# Side-chain swaps in a minibinder against an Aspergillus SLT domain protein

The target is a transglycosylase SLT domain-containing protein from Aspergillus.

Target sequence: MKPVFFANTLYLLLPVLASAVPVPITGRDVHSEGTNITAQQIIAIAPSSAQSCTNRADKNAPTECADAEQVATNIAKSFDKYQVTSPAEQAAVISLMALESVEFLYNRNKSPGVPGQGTRNMQSPAFNSKYAESLNVAVSSDVAQTLDKLVDNPEWDFGSGAWFLTTQCTADVRSALHAGSDAGWERYITECVQTQVTDKRKEYWQKAVKALGVQSS

Starting binder sequence: MVLEKIIEDPKKGFSRLPERVRAVLREAVEKGAESYTEISYFFDDMVGGDPEAEEAFARFMEKNYPVR

Predicted structure:
Amino acid sequence: MKPVFFANTLYLLLPVLASAVPVPITGRDVHSEGTNITAQQIIAIAPSSAQSCTNRADKNAPTECADAEQVATNIAKSFDKYQVTSPAEQAAVISLMALESVEFLYNRNKSPGVPGQGTRNMQSPAFNSKYAESLNVAVSSDVAQTLDKLVDNPEWDFGSGAWFLTTQCTADVRSALHAGSDAGWERYITECVQTQVTDKRKEYWQKAVKALGVQSS
Amino acid sequence: MVLEKIIEDPKKGFSRLPERVRAVLREAVEKGAESYTEISYFFDDMVGGDPEAEEAFARFMEKNYPVR
């Protein structure tokens, strides 16, 4: 309802028309929805990340654990870097990483594993070579050495999910994902990530949808 | 749950694996592990340091959990 009065001054009309920004909450707009990832949101998606890595870390992988504060900080940086602004895309990336990294406990698939598979989305050695190239990080013919460089920098370790989404997924899949529906997310999993929709993957997705306030459009 | 379906499918070759590898996969199902990474760390904990078992495990995992 617009209580229109006859303030017929042109300058008053311009401020009203320029208020495309939701003016009613001044000063709080800097917390814009979808760009702020908190440790509490990470814990809601990946409850084990609430534990200190001193207590949680695997003795066989002592350097790989990240807690919810580290996760939130570095994932938010990655969404800024790669311009992942859709809450649905953010939920999809976070939930994938939560499953693949075992709630951020690991960043390598080793012993016996797959040498060179890693970073928080556990992408293949081939994709890690492409990712390293995009960062101007020297690619080694020993794929495990390329991975070591990537995981040694937290921004690179947590950046692969957003990089993969924005550079390796088709625009059609991303558009479907933006809708915030389970169907769009299923296309992300099957057509872009190229793995199976499982109950556990969907559970993480639903937790992320809830934690981030994703709305279907 | 994907792993549970895989070990129940006679075409996937679970029954031909060494017992120590089968034990890893059963434990992984029991604990709800569904990623290659998590299952690999179960193998490391339970078997580790066994080249024959490592080779059998790796072939099974590559067939059933192809890396993207």

All structures and binding changes described here are computed predictions, and none has been measured.

## The binder's tail and helix 3

Q: Is T37L+R68I predicted to make the binder stick better to the target?

A: No, predicted binding is far worse, so the starting design remains the parent sequence, the best so far. At the binder's C-terminus, I68 keeps the backbone's hydrogen bonds to target S124 and trades target Q194 for a partly hydrophobic patch: L96, E100, Q123, F164 and V193. In helix 3, L37 keeps threonine's neighbours, target Y106, N109 and M122, and adds S101 and V102. However, binder Y41 and D44 lose their hydrogen bonds to the target's R108 backbone and N60, respectively. The larger leucine may displace the helix, but neither swap is tested alone.

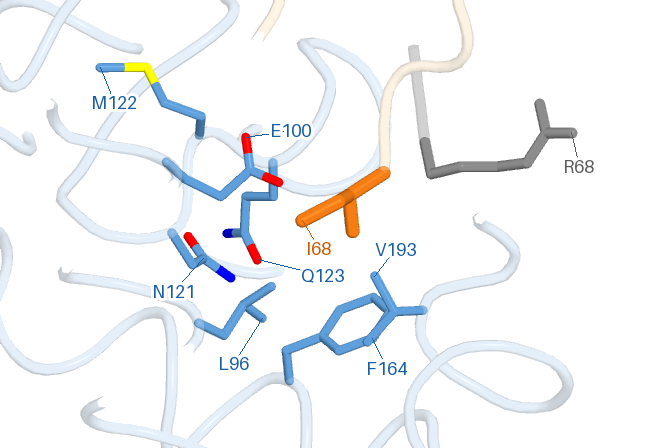
Binder R68I, old side chain in gray and new in orange, with target L96, E100, Q123, F164 and V193 in blue. Each close-up shows one of several predicted models, with close polar atoms joined by dashes; some don't hold up in repeat predictions, and the text doesn't count them.

Q: In the model, does the E34P+Y41F mutant hold onto the target as well as the parent sequence?

A: No, it is predicted to hold on far less well. In the parent sequence, binder E34 hydrogen-bonds to target T198 and lies against K200, while binder Y41 rests on target A61 and Y106 and hydrogen-bonds to E64 and the R108 backbone. The mutant cannot be placed reliably, so its contacts are unknown. Proline stiffens a loop and phenylalanine lacks tyrosine's hydroxyl, so either could be costly.

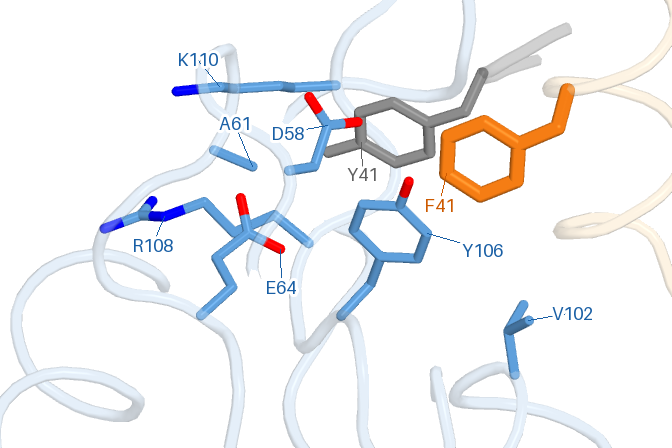
Binder Y41F with target A61, E64, Y106 and R108.

Q: Is Y36W expected to be a stronger or weaker binder than the parent sequence?

A: Much weaker, by prediction. Binder W36 meets the same target residues as tyrosine: N109, G113 and V114. Elsewhere, binder S40 gains a hydrogen bond to the target P112 backbone, while binder G32 and Y41 lose theirs to target K200 and the R108 backbone. The wider ring may fit only by shifting the binder.

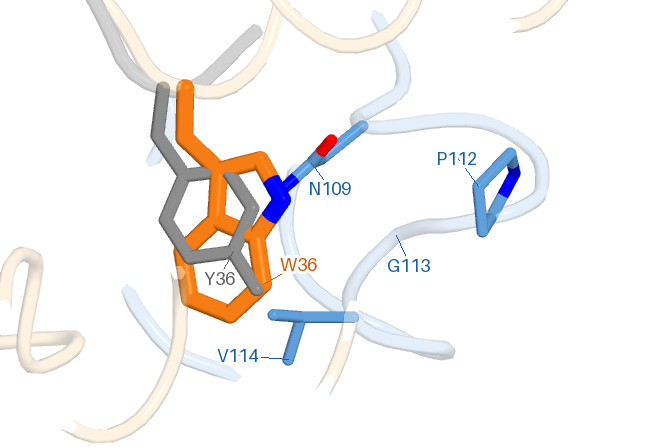
Binder Y36W beside target N109, P112, G113 and V114.

Q: Might V2A+E38D make this a weaker binder in the model?

A: Yes, a far weaker predicted binder. Binder V2 only grazes target Q196 and T198, whereas binder E38 sits against target V102 and forms a salt bridge with K200. Aspartate keeps the charge but has less reach, which might matter. With paired swaps and no dependable structure for the mutant, the cause stays open.

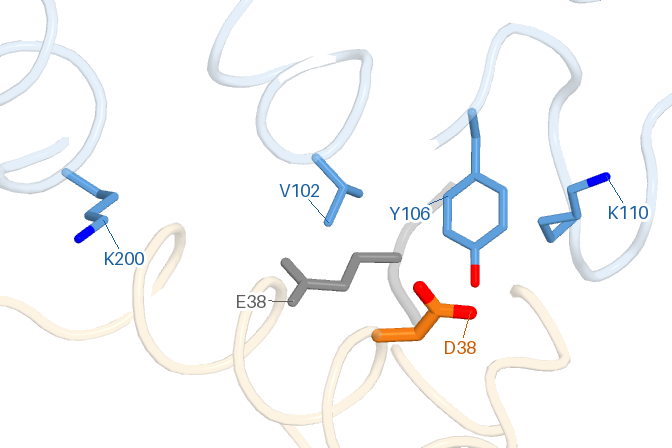
Binder E38D with target V102, Y106, K110 and K200.

Q: Could R68W give the binder a tighter predicted hold?

A: Yes, the computed hold is tighter, and this mutant becomes the parent sequence. Arginine lies against target Q194, but tryptophan settles among target L96, E100, N121, Q123, F164 and V193, hydrogen-bonding to E100 while keeping the backbone bonds to S124. Binder S35 also picks up target L99 and E100, though binder V67 leaves target V114. An aromatic ring with an NH donor seems well suited to this mix of greasy and polar groups.

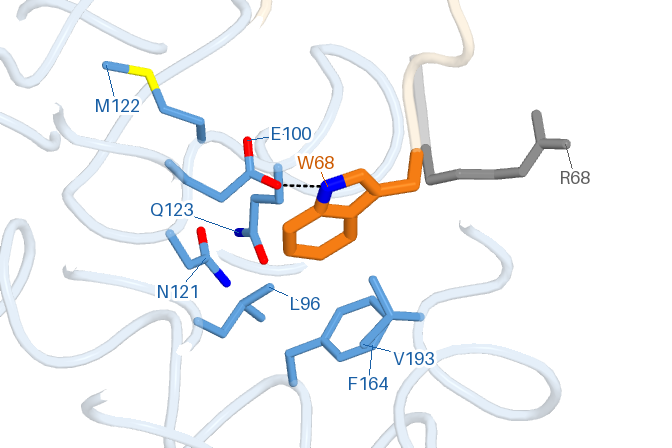
Binder R68W among target L96, E100, N121, Q123, F164 and V193.

## Helix 3 and the loop before it

Q: Does V2I+Y36W reduce the binder's modelled hold on the target?

A: Yes, the predicted hold is greatly reduced. Binder I2 adds target T198 to valine's contact with Q196, and binder W36 retains target N109, G113 and V114. These contacts do not explain the drop, but the result for Y36W alone makes tryptophan the likelier cause.

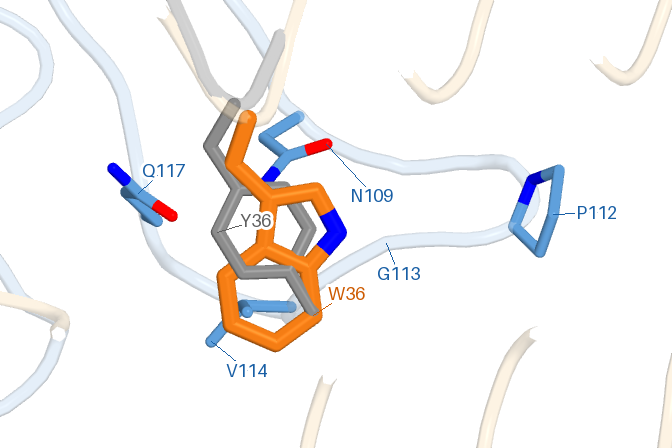
Binder Y36W near target N109, G113, V114 and Q117.

Q: Should Y36W+Y41R make the binder stick better, according to the model?

A: No, it makes predicted binding much worse. Binder W36 again keeps tyrosine's neighbours. Binder R41 forms a salt bridge with target D58 and a hydrogen bond with Y106, but gives up target A61, E64 and the R108 backbone. Binder T37 and S40 both lose touch with target N109. Since Y36W does poorly by itself, arginine's share is unclear.

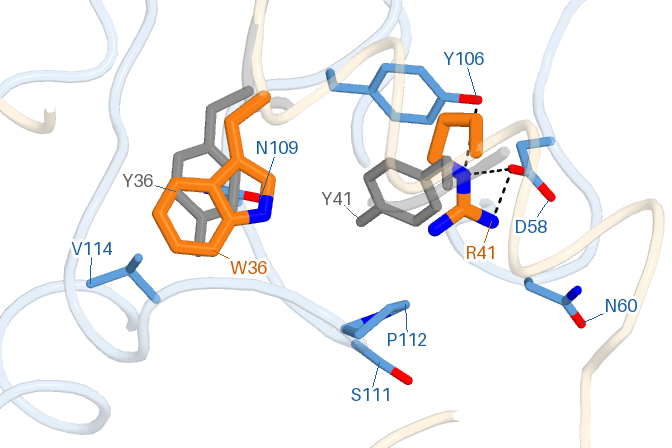
Binder Y36W+Y41R with target D58, Y106, N109 and V114.

Q: Is S40N predicted to hold on as well as the parent sequence?

A: No, it holds on less well in the model. Binder S40 hydrogen-bonds to target N109, whereas asparagine bonds to the target K110 backbone and leans on P112. Binder T37 also loses target N109, and binder Y41 loses its hydrogen bonds to target E64 and R108. The longer side chain appears to pull its helix neighbours out of position.

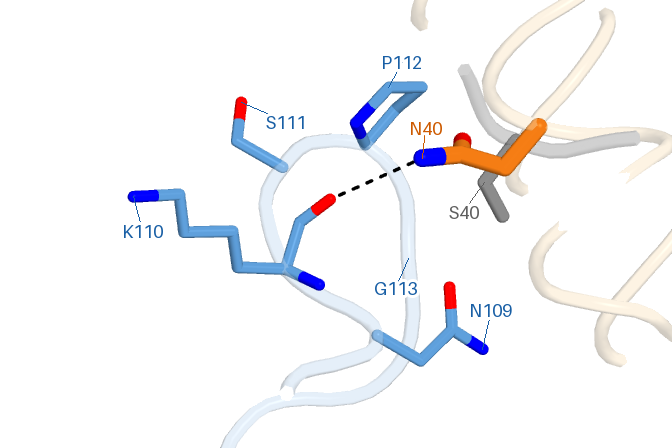
Binder S40N beside target N109, K110 and P112.

Q: Is G32W+S35N a stronger or weaker predicted binder than the parent sequence?

A: Weaker, as computed. In the binder's loop, W32 keeps the backbone hydrogen bond to target K200 and spreads over D199, K200 and E203. Binder N35 stays on target L99 and E100 and adds a hydrogen bond to the L99 backbone, while binder Y36 loses target N109. The contacts, mostly gains, explain little. Losing glycine's flexibility could strain the loop, but neither swap is isolated.

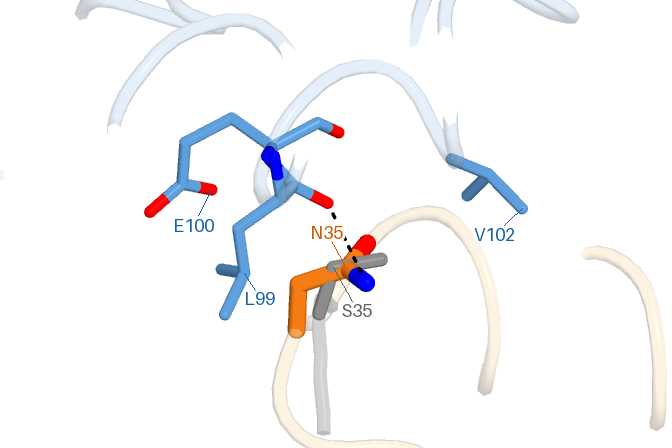
Binder S35N with target L99, E100 and V102.

Q: Would Y36V weaken predicted binding?

A: Yes, the mutant is expected to bind far more weakly. Binder Y36 lies across target N109, G113 and V114, and with valine no trustworthy arrangement of the complex emerges. Valine is short and branches near the backbone, a poor match for a helix. As the larger tryptophan also fares badly, this site seems to need something close to tyrosine's size and shape.

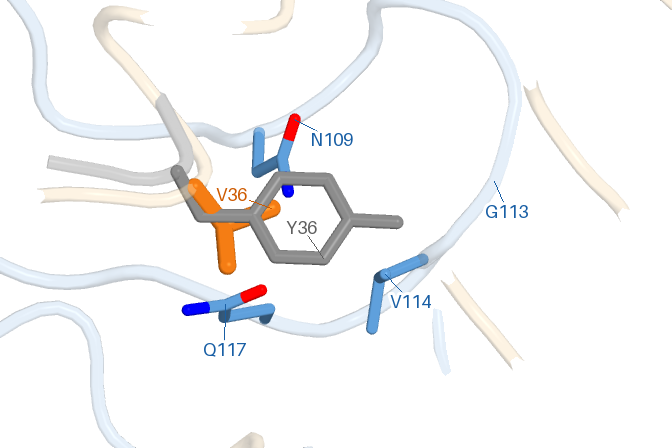
Binder Y36V near target N109, G113, V114 and Q117.

## Along the target's K110 to V114 loop

Q: Could E54D+V67I tighten the modelled hold?

A: Yes, the predicted hold is tighter, and both swaps join R68W in the parent sequence. In binder helix 4, E54 only brushes target P112, while D54 sits against it. In the binder's tail, V67 touches target S124, while I67 reaches target V114. Isoleucine's extra carbon plausibly improves hydrophobic contact, but the gain belongs to the pair.

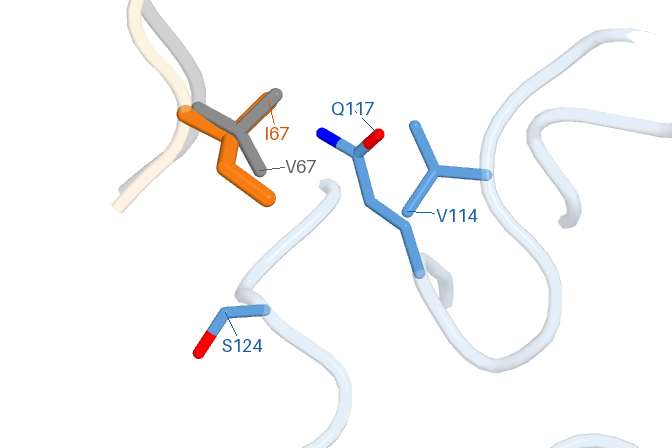
Binder V67I with target V114, Q117 and S124.

Q: Does Y41R reduce how well the binder is expected to hold on?

A: Yes, the computed hold is reduced. Binder R41 turns tyrosine's hydrogen bond with target E64 into a salt bridge and keeps Y106, K110 and the R108 backbone. But it loses target A61 and brings a positive charge close to target K110. Binder T37 and D54 also lose target N109 and P112, respectively. Arginine has now found a salt bridge in both its mutants without benefit, suggesting that a neutral ring fits better.

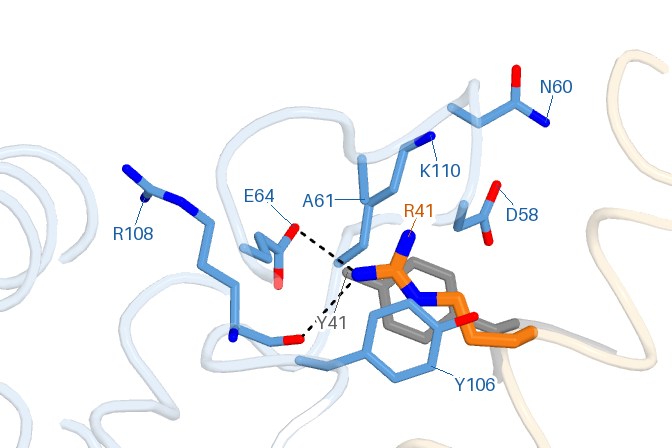
Binder Y41R among target A61, E64, Y106, R108 and K110.

Q: Does S35V+S40L improve predicted binding?

A: No, modelled binding is far worse. Binder V35 keeps target L99 and adds E100. Binder L40 presses on target N109 and P112 but cannot make serine's hydrogen bond to N109, and binder Y41 loses its bond to target E64. The echo of S40N suggests that position 40 needs a small polar residue, although S35V may contribute.

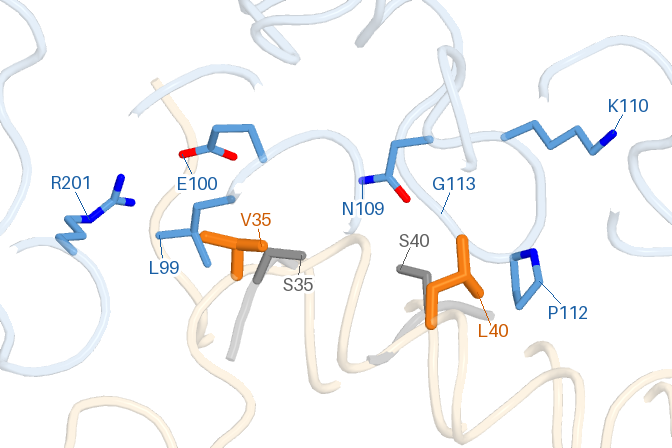
Binder S35V+S40L with target L99, E100, N109 and P112.

## The target's F164 patch and P112

Q: Does A33M+W68H hold on as well as the parent sequence in the model?

A: Yes, it is predicted to hold on even better, and both swaps are carried forward. Binder H68 keeps target Q123, F164 and V193 and the backbone pairing with S124. It gives up target L96 and E100 and hydrogen-bonds to the N121 backbone. Binder S35 gains a hydrogen bond to the target E100 backbone and binder I67 reaches target Q117, though binder E38 loses its salt bridge to target K200. Binder position 33 makes no lasting contact before or after, so histidine is the likelier contributor, but methionine could act indirectly.

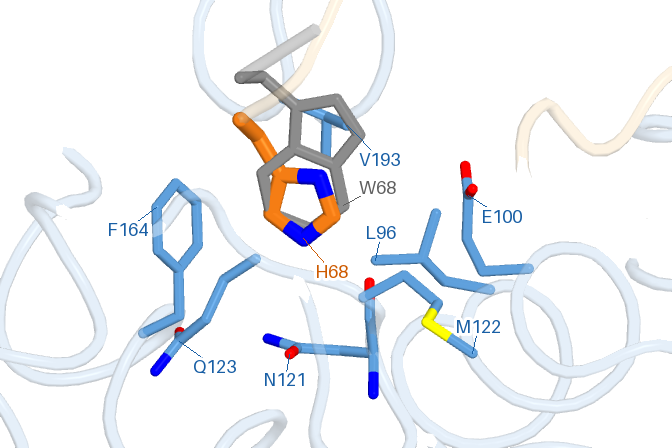
Binder W68H among target L96, E100, N121, Q123, F164 and V193.

Q: Is D44R computed to bind more strongly or more weakly than the parent sequence?

A: Neither: its predicted binding is about on par, and the swap is not kept. At this position in binder helix 3, aspartate and arginine both rest against target P112. Proline is uncharged, which may be why reversing the charge matters little.

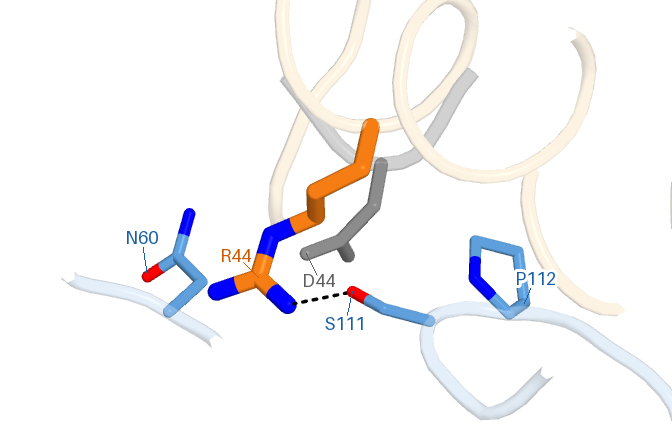
Binder D44R beside target N60, S111 and P112.

Q: Might H68R make this a weaker predicted binder?

A: Yes, it is weaker in the model, so histidine stays. Binder R68 still pairs with the target S124 backbone and touches V193, but loses target Q123, F164 and the hydrogen bond to N121. This single swap supports a preference for a ring over a flexible, charged chain, without settling histidine against tryptophan.

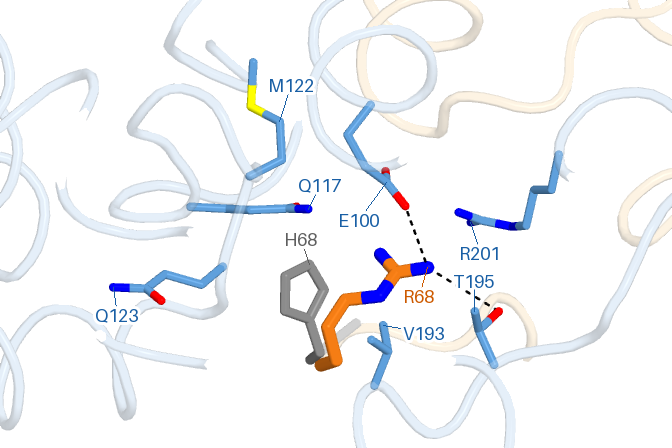
Binder H68R with target E100, M122, Q123 and V193.

## The whole interface

The best design overall carries A33M+E54D+V67I+R68H and is predicted to bind far better than the start, with a confidently modelled interface.

Final binder sequence: MVLEKIIEDPKKGFSRLPERVRAVLREAVEKGMESYTEISYFFDDMVGGDPEADEAFARFMEKNYPIH

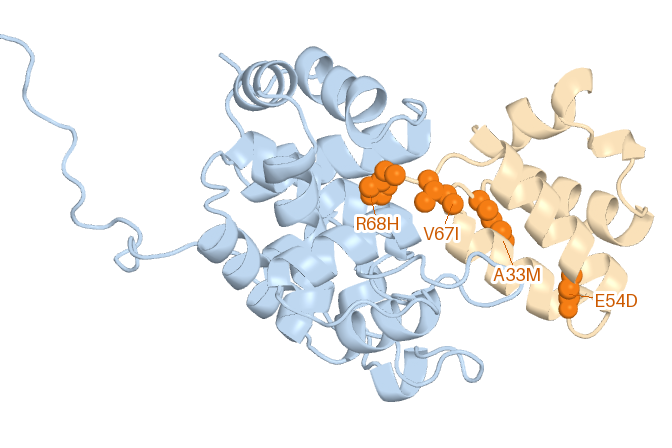
The final complex, with the target pale blue, the binder pale orange and side chains that differ from the start as orange spheres.

The predictions favor keeping the contact face of binder helix 3. That means tyrosine at 36 against target N109 and V114, a small serine at 40 hydrogen-bonding to target N109, and tyrosine at 41, lying on target A61 and Y106 while bonding to E64 and the R108 backbone. Binder E34, T37 and E38 also seem worth keeping, though they are only changed in pairs. Binder position 44 accepts either aspartate or arginine.

In the binder's tail, the predictions favor a ring capable of hydrogen bonding at 68, set against target Q123, F164 and V193, with its backbone paired to target S124. Hydrophobic binder I67 near target V114 is favored together with binder D54 near target P112.

They argue against tryptophan or valine at binder position 36, larger side chains at 40, and arginine at 41 or 68. A new contact or salt bridge is not enough to improve predicted binding, especially when helix 3 gives up its existing hydrogen bonds along the way.